Mutants of a minibinder against a DUF192 domain-containing protein

Target, from a Gemmatimonadota bacterium: MKLLVFLLAAAAAFPFAKPNAEVRLDSGGPANSVTAATEATALVIFRGDTVRAEVANTPETRGQGLMFRDAVPDGTGMLFVFDREAQRSFWMQNTFVALDVAWIDRNFVIVDIQQMEPETTDIHDGARPAMYALEVRQGWFAEKDIRVGDRCELIFSP

Starting binder, 83 residues: ETLQVEITDDMTPRDIIELANIVLVPAEVDDKSLFTLVMALLLLDLEERKEYARRLKERIEKRGTKQARFIINMLDDIIEESQ

Backbone model:
């Protein structure tokens, strides 16, 4: 399941470059596109509210995150999945949309929520160890009254 | 003035390795450029990315900034990656 990897790779394929050169994303590589029919996604459900999340579960997809996106629509986001519970940190380099991040422990409980400003490199350290993190448009958690201590359900798409 | 790293869409793995070798020479490289290089290393095959991640970690491990620690954590993620 790598649905989000294909989308992110296409949007940011090799031009981590700054835009002073109007870098083209056209690789001209036709046959090398991975069949992305199985793009990794998940539903993250908080009581009656759901985030349809792209899944970041590799060093590449976690490093890419939501960089270079023009928008993060309400009810969408990115679910970061780690292979073990540990201290997790985020920053906003090359990230143009203001985001909120929720750190989620292995029991699916939100243990911290922070607001992150576009294009900043301040390090956001989660207050507690996390197995997952969920990024959404800044303000969405507050609008839905989702708080630290809330539990979610994760449903990964096949 | 610090060394700035930029990646273009026509860079090959050989170009990325050459850029990494430049950064590994004693030069001032800011944390944003180090992050850009780390993202580029992920385009190398598994054994090459691990090798360069270890070398880059060794170069920056004594920096005291939170940003450097963040980058070191990314490098550890690469180093620990399974096939």
């Amino acid at each position: 399941m790598k649905l989000l990897v294909f989308l992110l790779a296409a949007a940011a394929a090799f031009p981590f470059a700054k835009p002073n050169a109007e870098v083209r994303l056209d690789s001209g590589g036709p046959a090398n596109s991975v069949t992305a029919a199985t793009e990794a996604t998940a539903l993250v459900i908080f009581r009656g509210d759901t985030v349809r999340a792209e899944v970041a579960n590799t060093p590449e997809t976690r490093g890419q995150g939501l960089m270079f996106r023009d928008a993060v629509p309400d009810g969408t986001g990115m679910l970061f999945v780690f292979d073990r519970e540990a201290q997790r940190s985020f920053w906003m380099q090359n990230t143009f949309v203001a985001l909120d991040v929720a750190w989620i422990d292995r029991n699916f409980v939100i243990v911290d929520i922070q607001q992150m400003e576009p294009e900043t490199t301040d390090i956001h350290d989660g207050a507690r160890p996390a197995m997952y993190a969920l990024e959404v448009r800044q303000g969405w958690f507050a609008e839905k009254d989702i708080r630290v201590g809330d539990r979610c359900e994760l449903i990964f798409s096949p | 003035e610090t060394l700035q790293v930029e990646i273009t869409d026509d860079m090959t793995p050989r170009d990325i390795i050459e850029l990494a070798n430049i950064v590994l020479v004693p030069a001032e490289v800011d944390d944003k450029s180090l992050f850009t290089l780390v993202m580029a290393l992920l385009l190398l095959d598994l054994e090459e990315r691990k090798e360069y991640a270890r070398r880059l970690k060794e170069r920056i491990e004594k920096r005291g900034t939170k940003q450097a620690r963040f980058i070191i954590n990314m490098l550890d993620d690469i180093i620990e990656e399974s096939q």

Binder helices 2 and 4 lie against a target helix spanning Pro59 to Gln64 and against loops bearing Trp91, Gln93 and Ile123. The site mixes nonpolar surface with charged residues such as Arg62 and Asp125. All structures and binding effects here are computed, and none comes from experiment.

What does Q4K do in a loop near the binder's N terminus?

Prediction: The mutant is predicted to bind worse than the start. Neither glutamine nor lysine holds a steady target contact, so although the pose shifts, the contacts offer no explanation.

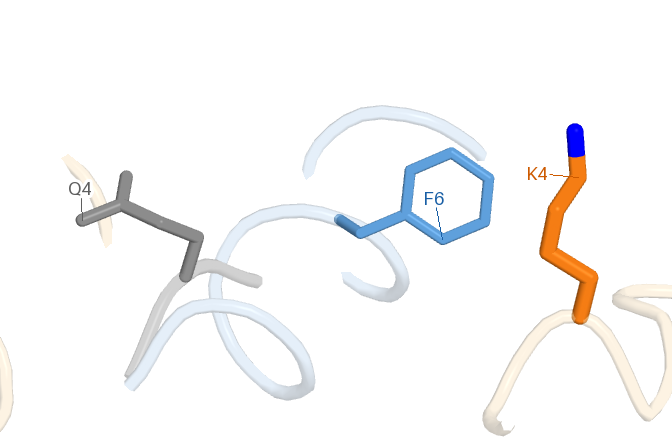
Q4K near target Phe6, with the old binder laid onto the new pose (old side chain gray, new orange, target residues blue). Dashes in these pictures mark polar contacts in a single prediction; some don't hold up in repeat predictions, and the text doesn't count them.

How does K66G in helix 4 fare?

Prediction: It is expected to hurt badly. Binder Lys66 rests against target Ile123 and forms a salt bridge with Asp125, while the mutant has no reliable pose. Glycine removes that side chain and may also loosen the helix.

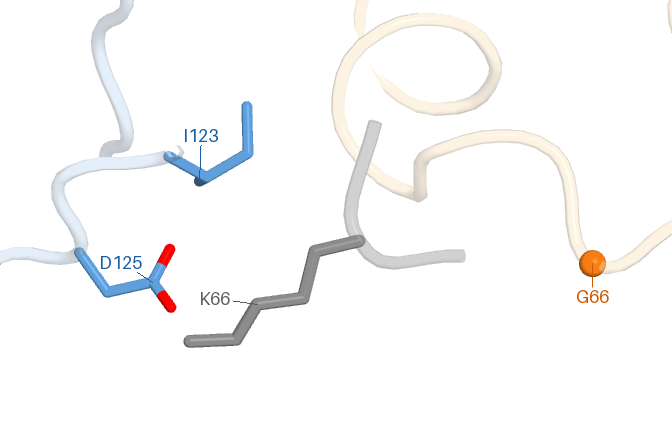
K66G on the earlier pose, beside target Ile123 and Asp125.

What about T8F in a loop with L42I in helix 2?

Prediction: The pair is predicted to bind worse. Binder Phe8 only grazes target Phe6, where threonine had no steady partner. Binder Ile42 keeps leucine's contact with target Glu60 but trades Pro59 for Phe16 as the pose moves. Either mutation could be responsible.

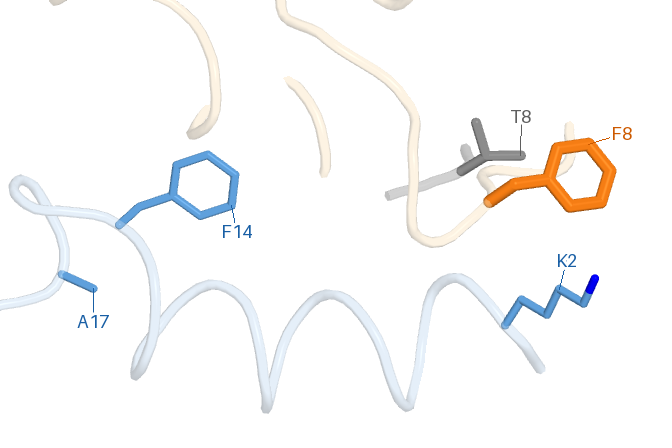
T8F with target Lys2, Phe14 and Ala17.

What follows from E6D in strand 1, M11Q in a loop and D77A in helix 4?

Prediction: Far worse binding is expected, with no dependable pose. Of the three original binder residues, only Asp77 steadily meets the target, touching Pro59 and pairing with Arg62. Losing that salt bridge is a plausible cause, though it is not tested alone.

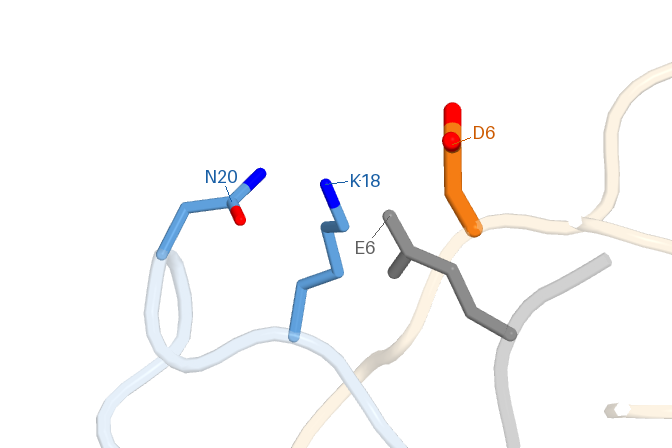
E6D on the earlier pose, near target Lys18 and Asn20.

How does F35M in helix 2 compare?

Prediction: This mutant is predicted to bind much worse. Binder Phe35 nestles against target Met67, Trp91 and Gln93, and with methionine the binder cannot be confidently placed. Both side chains are nonpolar, so the ring's rigid shape probably matters.

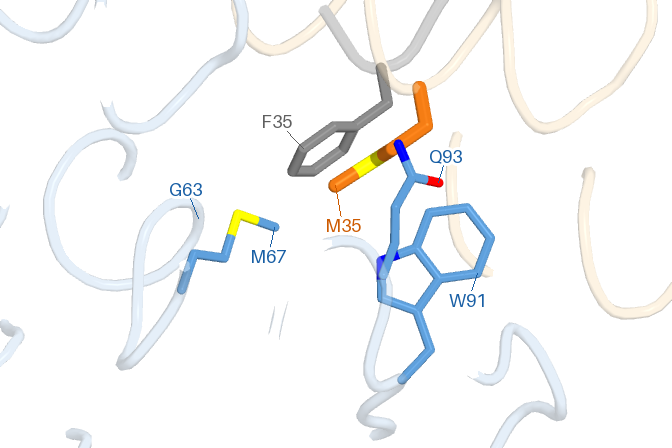
F35M among target Gly63, Met67, Trp91 and Gln93.

What is the effect of L43R, also in helix 2?

Prediction: It is expected to help, and the mutant replaces the start as the current lead. The pose shifts, but neither leucine nor arginine steadily touches the target, leaving the gain unexplained.

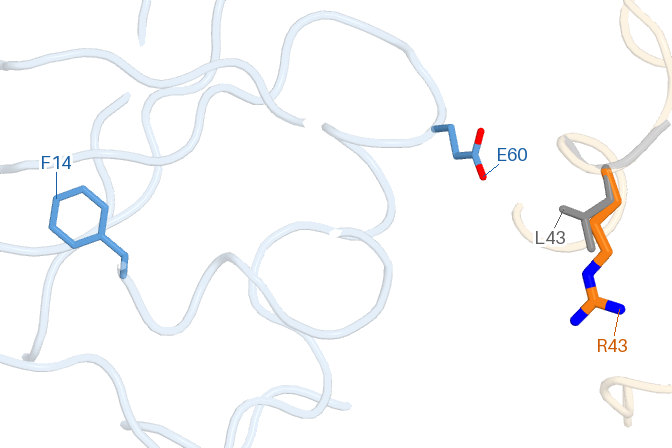
L43R with target Phe14 and Glu60.

What happens with D31L in helix 2 and F70N in helix 4?

Prediction: The mutant is predicted to bind far worse than the current lead, and its placement is uncertain. Binder Asp31 only brushes target Trp91, whereas binder Phe70 covers target Ser89, Phe90, Trp91 and Ile123. A small polar amide seems a poor substitute on that largely nonpolar patch, although D31L may contribute.

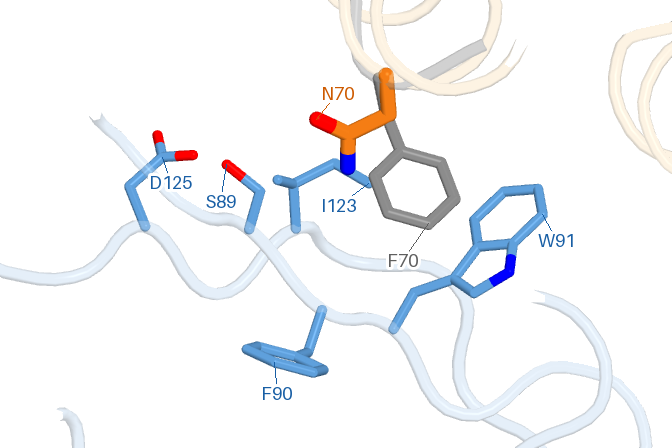
F70N on the earlier pose, facing target Ser89, Phe90, Trp91, Ile123 and Asp125.

And I78R in helix 4?

Prediction: It is expected to hurt severely. Binder Ile78 scarcely reaches target Pro59, yet arginine leaves no trustworthy pose. So faint a contact explains little; perhaps a long, charged side chain disturbs local packing.

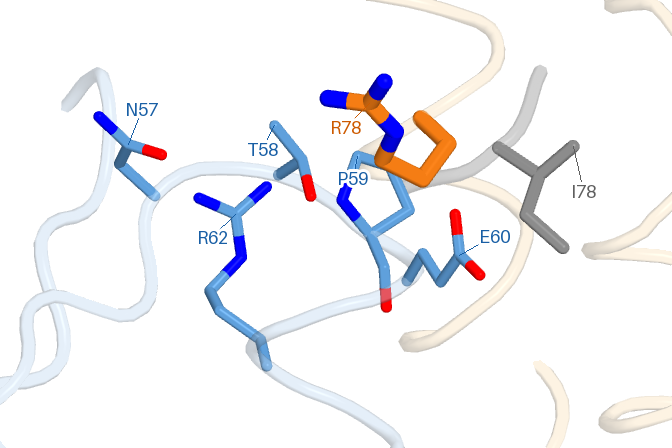
I78R on the earlier pose, near target Pro59, Glu60 and Arg62.

How do K32Y and M39N in helix 2 combine with F70E?

Prediction: Together they are predicted to bind far worse, with no reliable pose. Binder Lys32 makes a backbone hydrogen bond to target Gln93 and lies against it and Thr121, while binder Met39 covers target Gly63 and Gln64. Replacing binder Phe70 with glutamate would also bring charge to a nonpolar patch. The blame cannot be divided.

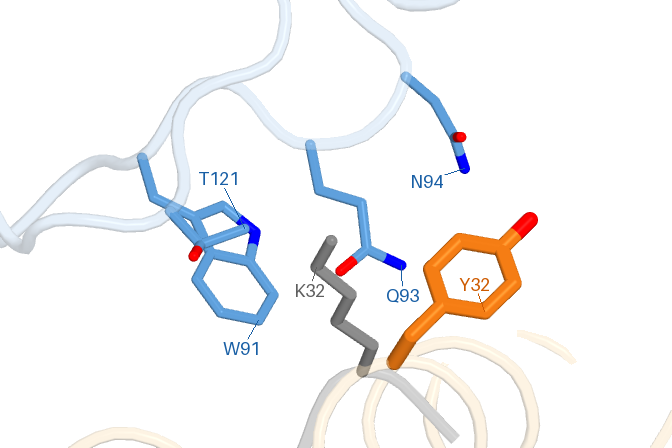
K32Y on the earlier pose, with target Trp91, Gln93, Asn94 and Thr121.

What do Q67N and E80V do in helix 4?

Prediction: They are expected to hurt greatly. Binder Gln67 touches target Trp91 and Ile123 and hydrogen-bonds to the Thr121 backbone. Asparagine keeps only Ile123, possibly because it is one carbon shorter. Binder Val80 skims target Arg84, where glutamate had no steady contact. In the shifted pose, binder Lys32 loses its hydrogen bond to target Gln93, and binder Phe35 and Lys66 stop packing against target Gln93 and Ile123, respectively.

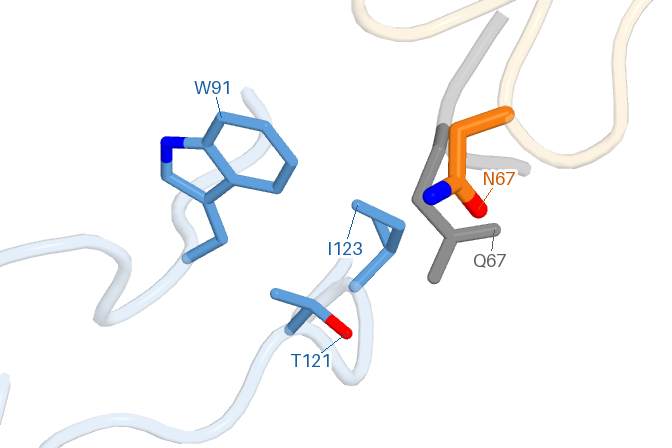
Q67N with target Trp91, Thr121 and Ile123, the old binder laid onto the new pose.

What comes of Q4G with F70A?

Prediction: Much worse binding is predicted, and no convincing pose emerges. Binder Gln4 has no steady target contact, so the likelier cause is losing the binder's Phe70 ring from target Trp91 and its neighbors.

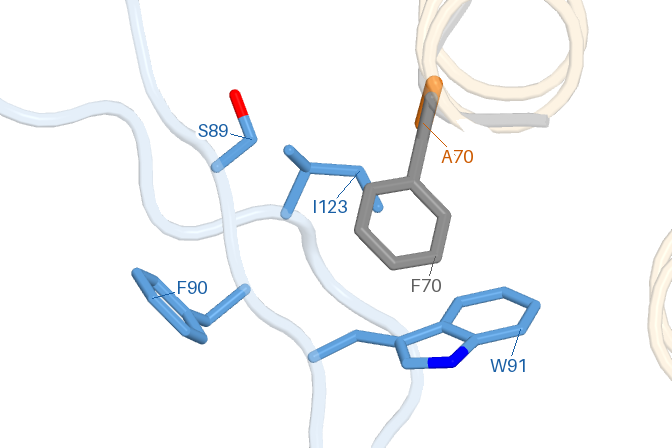
F70A on the earlier pose, opposite target Ser89, Phe90, Trp91 and Ile123.

How does K66G behave alongside I78L?

Prediction: The pair is expected to hurt badly, leaving the pose unresolved. Glycine cannot keep the binder's contacts with target Ile123 and Asp125. Since K66G alone is predicted to be very costly, little can be learned about I78L near target Pro59.

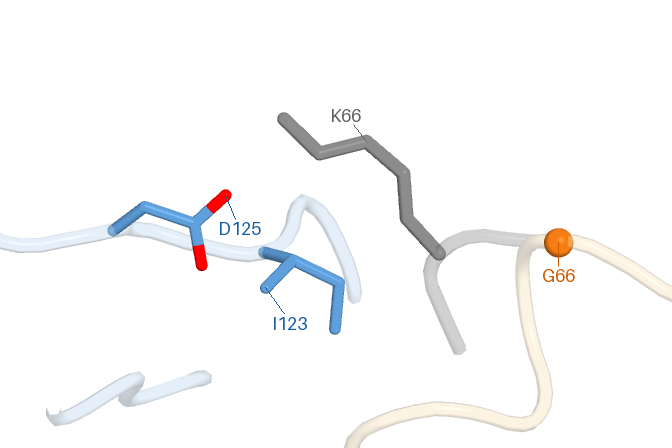
K66G beside target Ile123 and Asp125.

What does L42F do in helix 2?

Prediction: The mutant is predicted to bind better and becomes the current lead, retaining L43R. Like leucine, binder Phe42 lies against target Pro59 and Glu60, though the pose adjusts. Aromatic rings often stack well on proline, which may explain the gain.

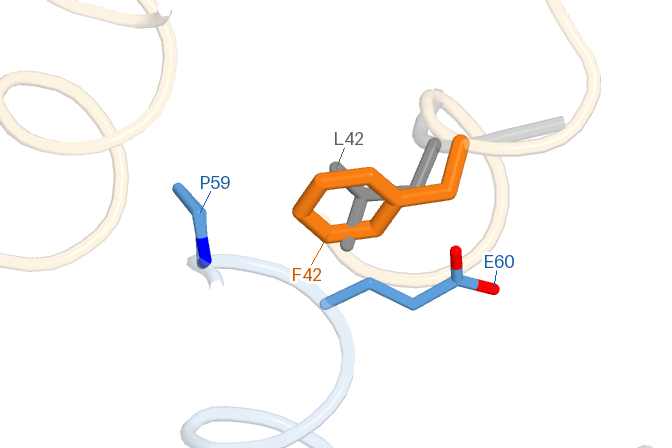
L42F with target Pro59 and Glu60, the old binder laid onto the new pose.

What about Q4K, R43A and the helix 4 mutation M74H together?

Prediction: The trio is expected to help, and all three are carried forward. Binder positions 4 and 43 still lack steady target contacts. Binder His74 lightly touches target Arg62 as well as Gly63, which methionine also grazed. As the pose moves, binder Asp31 settles against target Trp91, and binder Phe35 exchanges target Met67 and Gln93 for Gly63. No single mutation can be credited, and Q4K alone is predicted to hurt the starting binder.

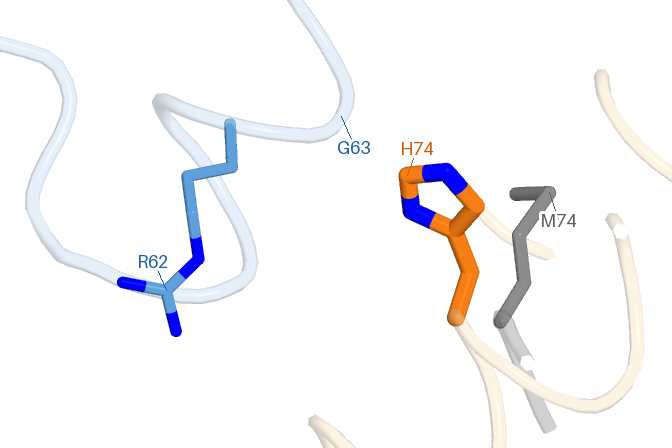
M74H next to target Arg62 and Gly63.

How do T8D and F42L fare?

Prediction: This mutant is predicted to bind far worse. Binder Asp8 loses threonine's faint contact with target Leu8, while binder Leu42 still meets target Pro59 and Glu60. In the altered pose, binder Arg69 gains a salt bridge to target Asp125, but binder Asp31 no longer packs against target Trp91. This fits a preference for phenylalanine at 42, though T8D may share the cost.

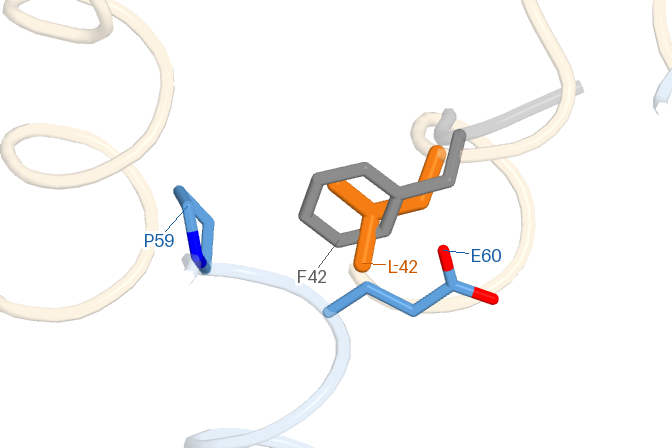
F42L with target Pro59 and Glu60, the old binder laid onto the new pose.

What results from I7V in strand 1 with V25G in a loop?

Prediction: Better binding is expected, and both mutations join the current lead. Binder Ile7 leans on target Leu8; after a shift in pose, Val7 instead forms a backbone-to-backbone hydrogen bond with target Phe6. The smaller side chain may let the chains approach. Binder position 25 has no steady contact before or after, but glycine could act indirectly.

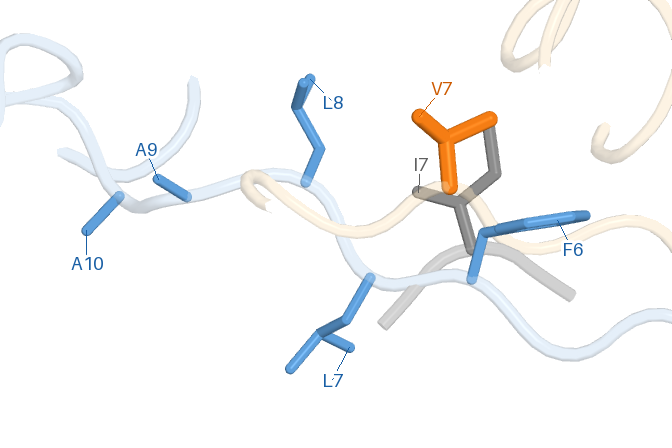
I7V alongside target Phe6, Leu7, Leu8, Ala9 and Ala10.

What is the effect of K4R?

Prediction: It is expected to make little difference, so the current lead stands. Binder Lys4 grazes target Leu4, while arginine rests on target Leu8 in a shifted pose. Both are long and positively charged, which may make them interchangeable here.

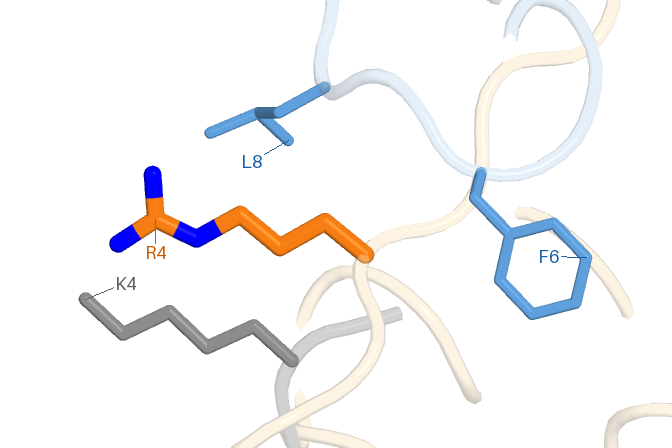
K4R near target Phe6 and Leu8.

The best design overall is: ETLKVEVTDDMTPRDIIELANIVLGPAEVDDKSLFTLVMALFALDLEERKEYARRLKERIEKRGTKQARFIINHLDDIIEESQ

It differs from the start by Q4K, I7V, V25G, L42F, L43A and M74H. It is predicted to bind far better, with a confidently modelled interface.

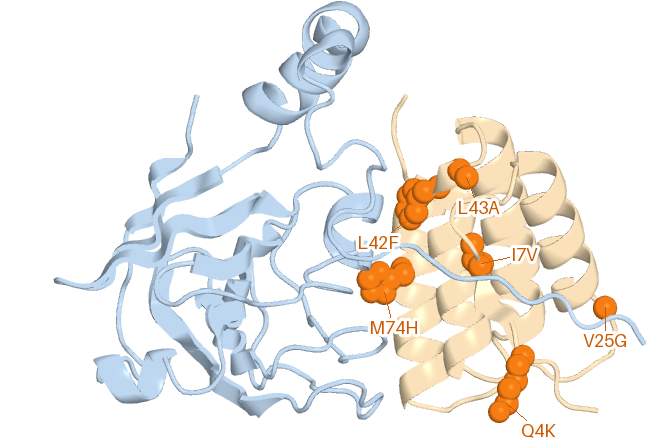
The final complex, with the target pale blue, the binder pale orange and side chains that differ from the start as orange spheres.

What does this target want from a binder?

The predictions favor aromatic rings at three binder positions: Phe35 against target Gly63 and Trp91, Phe42 against Pro59 and Glu60, and Phe70 across Ser89, Phe90, Trp91 and Ile123. Single mutations support the first two, while Phe70 is only changed in combination. Binder Met39 and Ile71 add nonpolar packing.

Around this core, the predictions favor keeping binder Lys32 and Thr36 hydrogen-bonded to target Gln93, binder Gln67 reaching the target's Thr121 backbone, binder Lys66 lying on target Ile123, and acidic binder Asp77 paired with target Arg62. Binder Val7, introduced with Gly25, adds a backbone bond to target Phe6.

They disfavor glycine at binder position 66, arginine at 78 and methionine at 35, along with combinations that remove the ring at 42 or 70 or shorten the polar side chain at 67 or 77.